Client: The target is a nuclease from Sphingomonadales, and the site mixes exposed hydrophobic side chains with arginines and open stretches of backbone. A binder has to cover the greasy parts while leaving the polar groups with partners or water.

The target sequence is: MMLALAAAVALTGCVATDGDTVRCGDQRIRLLGIDAPEMPGHCRRGRICAPGDPITSKASLAAALTLGPIRFEQVTTDRYGRAVGIVWAGNVNTSCWQLRRGQAVYRKDWDHRGVIGRCVA

My starting nanobody, numbered sequentially along the chain, is: QVQLQESGGGLVQAGGSLRLSCAASGFTVSTAAMGWYRQAPGKEREFVAAIYSSGRTDYADSVKGRFTISRDNAKNTVYLQMNSLKPEDTAVYYCAAIVKLGWVPIKYWGQGTQVTVSS

Here is the predicted structure of the unmutated complex.
Amino acid sequence: MMLALAAAVALTGCVATDGDTVRCGDQRIRLLGIDAPEMPGHCRRGRICAPGDPITSKASLAAALTLGPIRFEQVTTDRYGRAVGIVWAGNVNTSCWQLRRGQAVYRKDWDHRGVIGRCVA
Amino acid sequence: QVQLQESGGGLVQAGGSLRLSCAASGFTVSTAAMGWYRQAPGKEREFVAAIYSSGRTDYADSVKGRFTISRDNAKNTVYLQMNSLKPEDTAVYYCAAIVKLGWVPIKYWGQGTQVTVSS
Repeated sequence: MMLALAAAVALTGCVATDGDTVRCGDQRIRLLGIDAPEMPGHCRRGRICAPGDPITSKASLAAALTLGPIRFEQVTTDRYGRAVGIVWAGNVNTSCWQLRRGQAVYRKDWDHRGVIGRCVA
Repeated sequence: QVQLQESGGGLVQAGGSLRLSCAASGFTVSTAAMGWYRQAPGKEREFVAAIYSSGRTDYADSVKGRFTISRDNAKNTVYLQMNSLKPEDTAVYYCAAIVKLGWVPIKYWGQGTQVTVSS
């Protein structure tokens, strides 16, 4: 049995809502394998707060989204029903953009099949 | 390479105390965000405490006033002092770190140490 290749879906009207989340219309998309900084006191999801400036991290993602047409390659769905995957802006992997600019923490435990880990090697 | 080694877990009576240690290698604890998480059977892993490079600390509400996170930079080790232990504190405790190797911050986990609090 041949495994089907994941298909990227073109999206429009996408904006960064924070440094690791994009909203395209009514769909919220979580960037695979990364965790962006949050304001102090807003780390209620049971983790050590990612270091860095959340405003700068969000602005960095927003800038990446201007680099070309947006395509989304869904990898999984989280327990809240949000799509998690790779958001491409043209040829730019936006998870890798954030990591290469120090704007998010790499989470190996969130990186299904190690796809994002290539950016930090 | 980055490694985190927990120790100090075990069986303790309710009301007792226990100190966990997390020895780090491959980076300097004073330059990282360090912390502890715990996971009870059938539950999601939950945040317990953090100490940041600045020395600022944070605690989960359920442990405030009973647990203290600290570090010993000379030994490159982070501690969790657990006082007034309750059966609800029974869990596997994991050390975690956010470490910059070059320009990319990466989260690392230890293997975990079991803490069992008997009533």

Consultant: The structures and outcomes here are all computed, so each verdict rests on a prediction and not on an assay. In the starting model, the binder's framework residues Y37 and F47, CDR2 residues A50 and Y52, and CDR3 residue I98 surround target I48. Further along CDR3, P105 and K107 hydrogen-bond through their backbones to the backbone of target Y106. Binder E44 forms a salt bridge with target R79.

Client: Is A50L an improvement or a regression on that starting design?

Consultant: A predicted regression. Binder A50 rests its methyl group against target I48, and with leucine there the complex cannot be modelled reliably. Leucine suits isoleucine chemically, so I suspect the trouble is space.

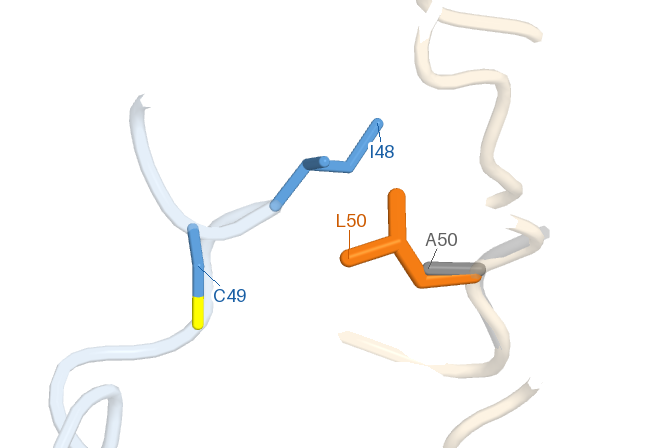
A50L overlaid on the earlier pose near target I48 and C49, with the old side chain gray, the new one orange and the target residues blue. Dashes in these pictures mark polar contacts in a single prediction; the description keeps to bonds found in a majority of the models.

Client: Where does G35R belong: stronger binder, weaker binder or no change?

Consultant: Weaker, by prediction. Binder G35, in CDR1, only grazes target I48. The mutant has no dependable placement, but a long, charged side chain plausibly fits poorly beside that hydrophobic residue.

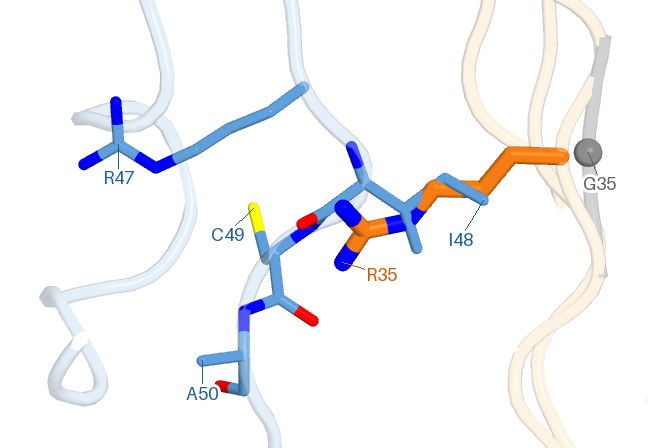
G35R overlaid on the earlier pose, with target R47, I48, C49 and A50.

Client: Does I106Y make a tighter or a looser binder?

Consultant: Looser, in the model. Binder I106 in CDR3 lies against target Y106. A tyrosine could in principle stack there, but no trustworthy pose emerges, so contacts cannot explain the loss.

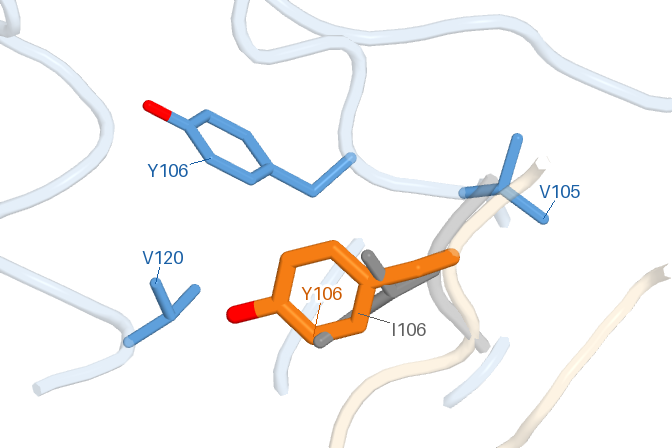
I106Y beside target V105, Y106 and V120.

Client: How would binding shift with Y52F?

Consultant: It is expected to weaken. Binder Y52 touches target I48 and C49 and hydrogen-bonds to the C49 backbone. Phenylalanine keeps the ring without the hydroxyl, which suggests that bond matters, though the mutant's pose is uncertain.

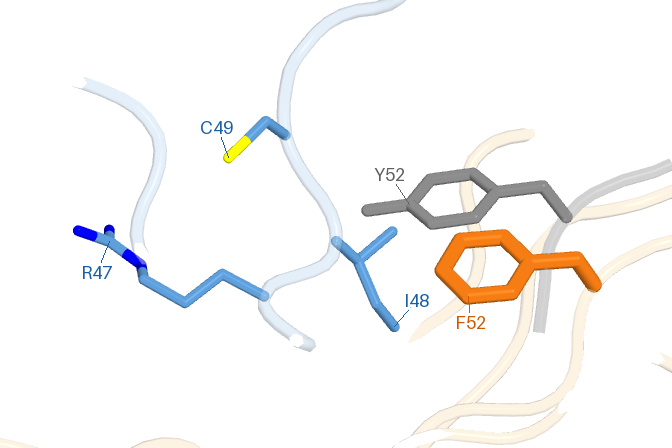
Y52F beside target R47, I48 and C49.

Client: Is binding impaired, preserved or enhanced by A50F?

Consultant: Impaired, the prediction says. The binder's small contact with target I48 gives way to a rigid ring, and no reliable complex results. As with leucine, crowding is a reasonable guess.

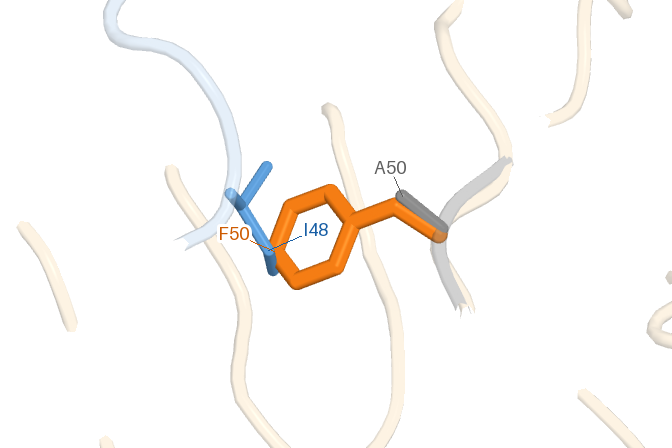
A50F overlaid on the earlier pose, with target I48.

Client: Is Y52G a step forward or back?

Consultant: A predicted step back. Glycine removes both the binder's ring against target I48 and its hydroxyl for the C49 backbone, and may loosen CDR2. Where this mutant would sit is unresolved.

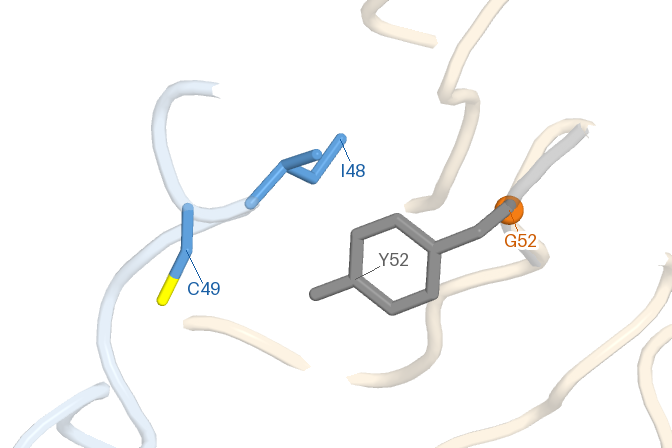
Y52G beside target I48 and C49.

Client: How would you sort Y52H with K107V: stronger, weaker or unchanged?

Consultant: Weaker, as computed. Histidine may not reach the target C49 backbone as tyrosine does. Valine removes a positive binder charge near target R107, but also shortens the side chain lying against it. With paired swaps and no dependable pose, I cannot divide the blame.

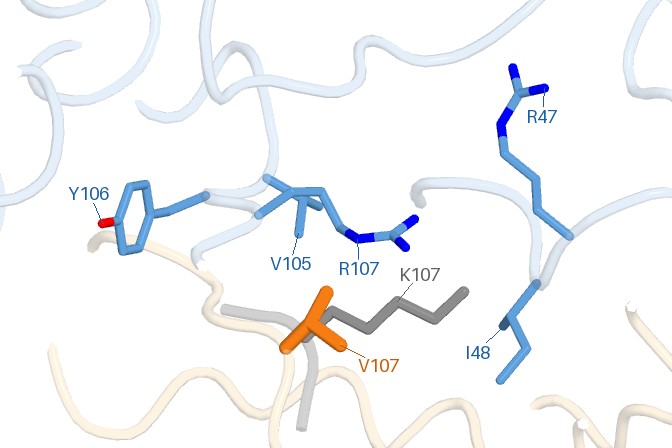
K107V with target R47, I48, V105, Y106 and R107.

Client: Is the P105Y mutant tighter or looser?

Consultant: Far tighter in the prediction, and it becomes the best design so far. Binder P105 touches target V105 and pairs with the Y106 backbone. Tyrosine keeps both interactions and also reaches target P51 and G102, although binder V104 loses touch with target L99. The larger side chain probably covers surface that proline leaves open.

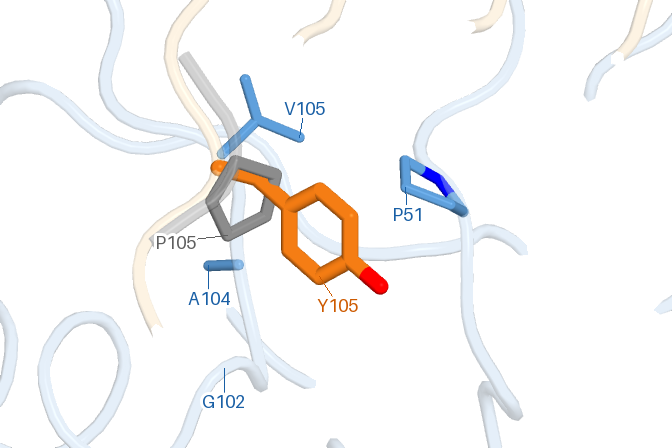
P105Y among target P51, G102, A104 and V105.

Client: With Y105 carried forward, what would I98P do to binding?

Consultant: It is predicted to weaken sharply. Binder I98 bridges target I48, P51 and V105, linking both loops of the site. The mutant cannot be placed with confidence; proline may shorten that reach and distort CDR3.

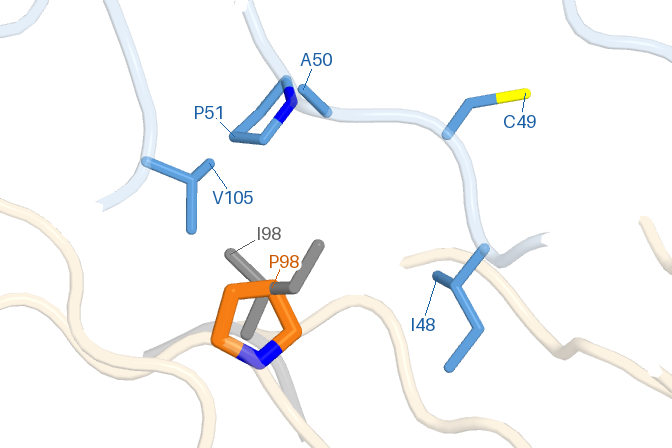
I98P overlaid on the earlier pose, with target I48, P51 and V105.

Client: Does I106M harm binding, help it or leave it alone?

Consultant: It harms modelled binding. Methionine lies against target Y106 just as the binder's isoleucine does, so the contacts do not explain the difference. Its greater flexibility may carry a cost.

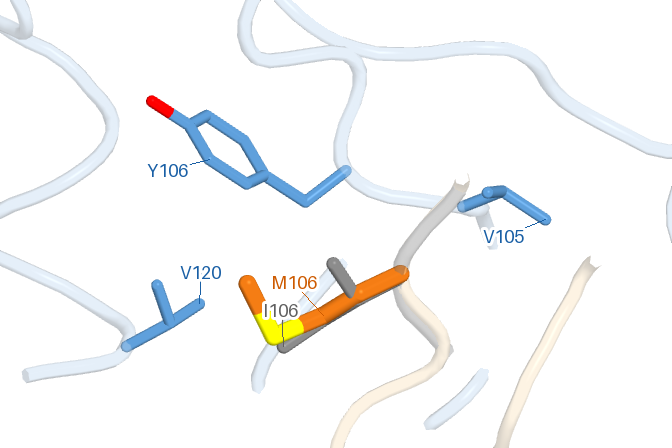
I106M beside target V105, Y106 and V120.

Client: Is I98R with Y105T an improvement or a regression?

Consultant: A large predicted regression. Arginine puts charge where binder I98 meets hydrophobic target I48, P51 and V105, while threonine lacks the reach of Y105 toward target P51 and G102. Either could hurt, and there is no credible pose to consult.

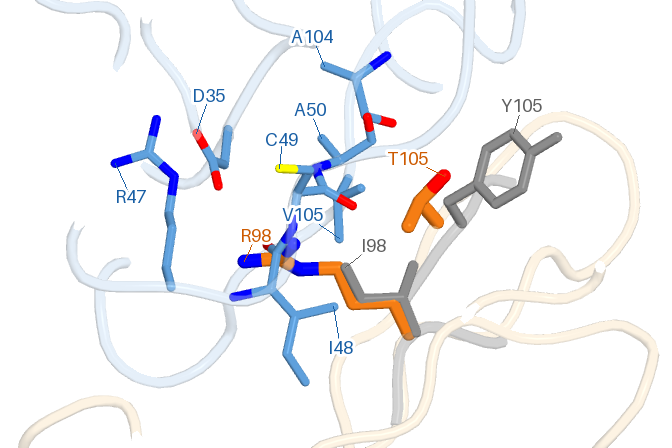
I98R and Y105T overlaid on the earlier pose, with target residues including I48, A104 and V105.

Client: Which bin takes K107L: stronger, weaker or no change?

Consultant: Stronger, by prediction, making this the best design so far. Leucine keeps the binder's backbone bond to target Y106 and its packing against target R107, without lysine's positive charge. Relief of repulsion is the likely benefit, and it comes despite a lost hydrogen bond from binder W109 to target D109.

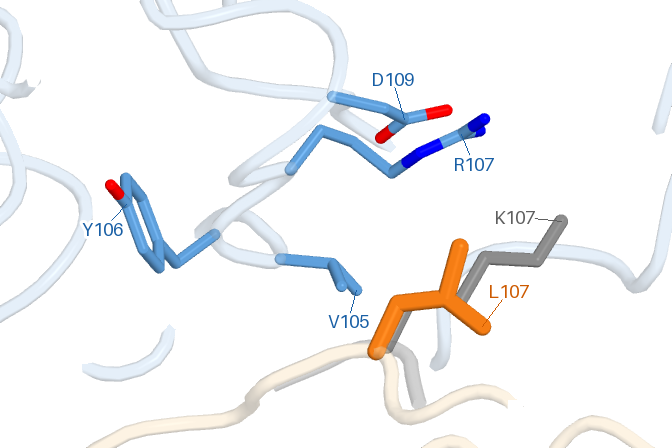
K107L beside target V105, Y106, R107 and D109.

Client: On top of that, do W103V and L107F together bind tighter or looser?

Consultant: Tighter, in the model, and both are carried forward. Binder W103 in CDR3 by now only brushes target L99, R100 and G102, whereas valine settles against R101. Binder F107 keeps leucine's contacts with target Y106 and R107, and binder W109 regains its bond to target D109. Aromatic rings often pair well with arginine, but neither swap can be credited alone.

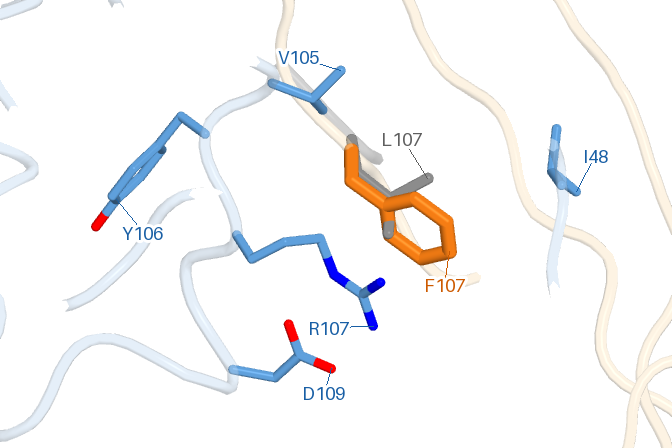
L107F with target I48, Y106, R107 and D109.

Client: How would binding move with F107I?

Consultant: It is expected to fall steeply. Isoleucine retains the contacts with target Y106 and R107, yet binder E44 loses its salt bridge to target R79, and binder W109 its bond to target D109. Since leucine serves well earlier, branching next to the backbone may be what unsettles the fit.

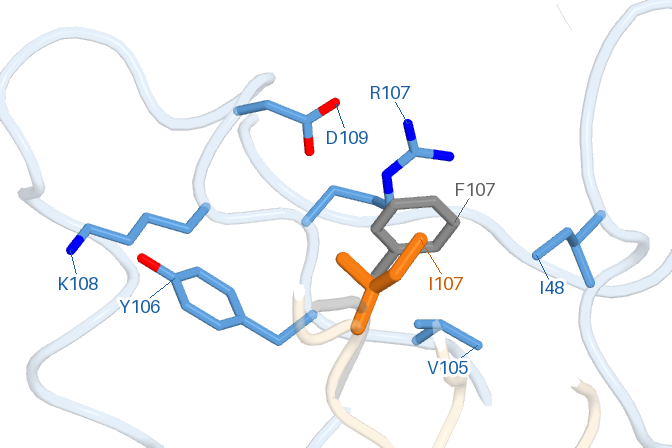
F107I with target Y106, R107, K108 and D109.

Client: Is binding enhanced, preserved or impaired by A50L with Y105Q?

Consultant: Greatly impaired, as computed. Binder L50 still touches target I48, but binder Y52 loses its hold on I48 and C49, hydrogen bond included. Binder Q105 keeps the contacts with target V105 and Y106 and bonds to the G102 backbone, while giving up P51. Crowding by leucine would fit the earlier A50L result, though both swaps may contribute.

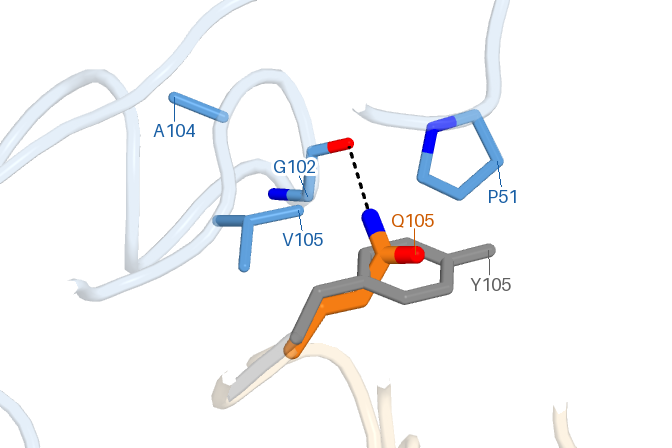
Y105Q among target P51, G102, A104 and V105.

Client: Is Y105L a gain or a loss?

Consultant: Neither; predicted binding is about level, and Y105 stays. Leucine keeps the contacts with target P51, V105 and the Y106 backbone, trading G102 for A104. This suggests that the position needs hydrophobic bulk reaching P51 more than it needs a ring.

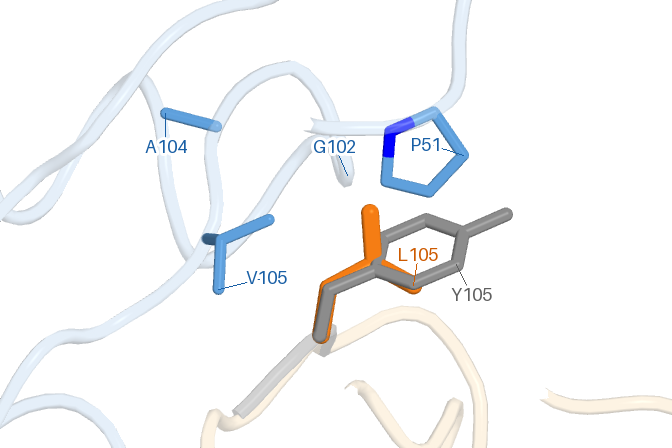
Y105L among target P51, G102, A104 and V105.

Client: Would you class A96E as stronger, weaker or unchanged?

Consultant: Much weaker, in the prediction. Binder A96, at the base of CDR3, scarcely meets target I48. Glutamate presses against it, and binder Y37 loses its packing on target R47 and I48 and its bond to the I48 backbone. Binder R45 gains a salt bridge to target D109 but also nears the like charge of target R107. The added bulk and charge probably disrupt the pocket.

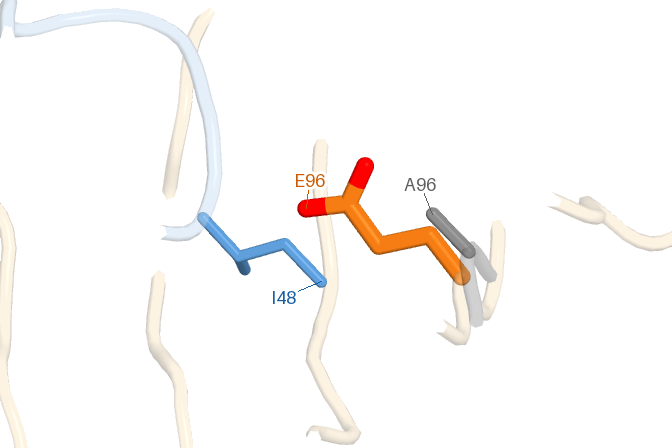
A96E beside target I48.

Client: Is G35H tighter or looser than the best design so far?

Consultant: Far looser, as modelled. Histidine packs against target I48, which glycine only skims, and binder F107 reaches it too. However, binder F47 loses target R47 and I48, and binder Y52 loses I48. Target R45 gains a salt bridge with binder D61 and a like-charged neighbour in binder K64. As with arginine here, I infer that there is too little room.

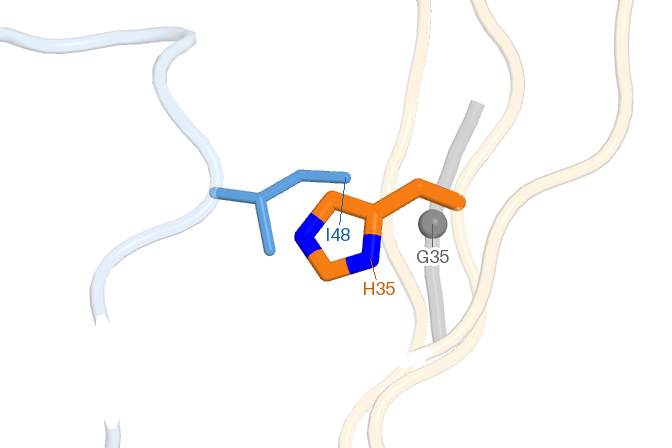
G35H beside target I48.

Client: Which design comes out best overall?

Consultant: The one carrying W103V, P105Y and K107F. It is predicted to bind far better than the start, and its interface is modelled with confidence.

Its sequence is: QVQLQESGGGLVQAGGSLRLSCAASGFTVSTAAMGWYRQAPGKEREFVAAIYSSGRTDYADSVKGRFTISRDNAKNTVYLQMNSLKPEDTAVYYCAAIVKLGVVYIFYWGQGTQVTVSS

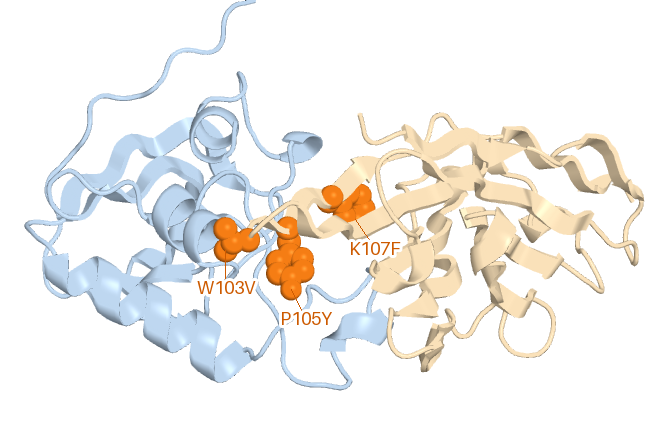
The whole final complex, with the target pale blue, the binder pale orange and the side chains that differ from the start as orange spheres.

Client: So what does this target want from a binder?

Consultant: The predictions favor a snug hydrophobic pocket around target I48, built from binder Y37, F47, Y52 and I98, with the tyrosines hydrogen-bonding to the target backbone. Binder G35, A50 and A96 do best left small, since larger residues appear to displace those aromatics.

Along CDR3, they favor backbone pairing with target Y106, supported by tyrosine or leucine at binder position 105 and isoleucine at 106. At 107 they favor an uncharged partner for target R107: leucine, or phenylalanine together with valine at 103. They argue against bulk or charge inside the pocket, proline at 98, isoleucine at 107 and removing the hydroxyl of binder Y52.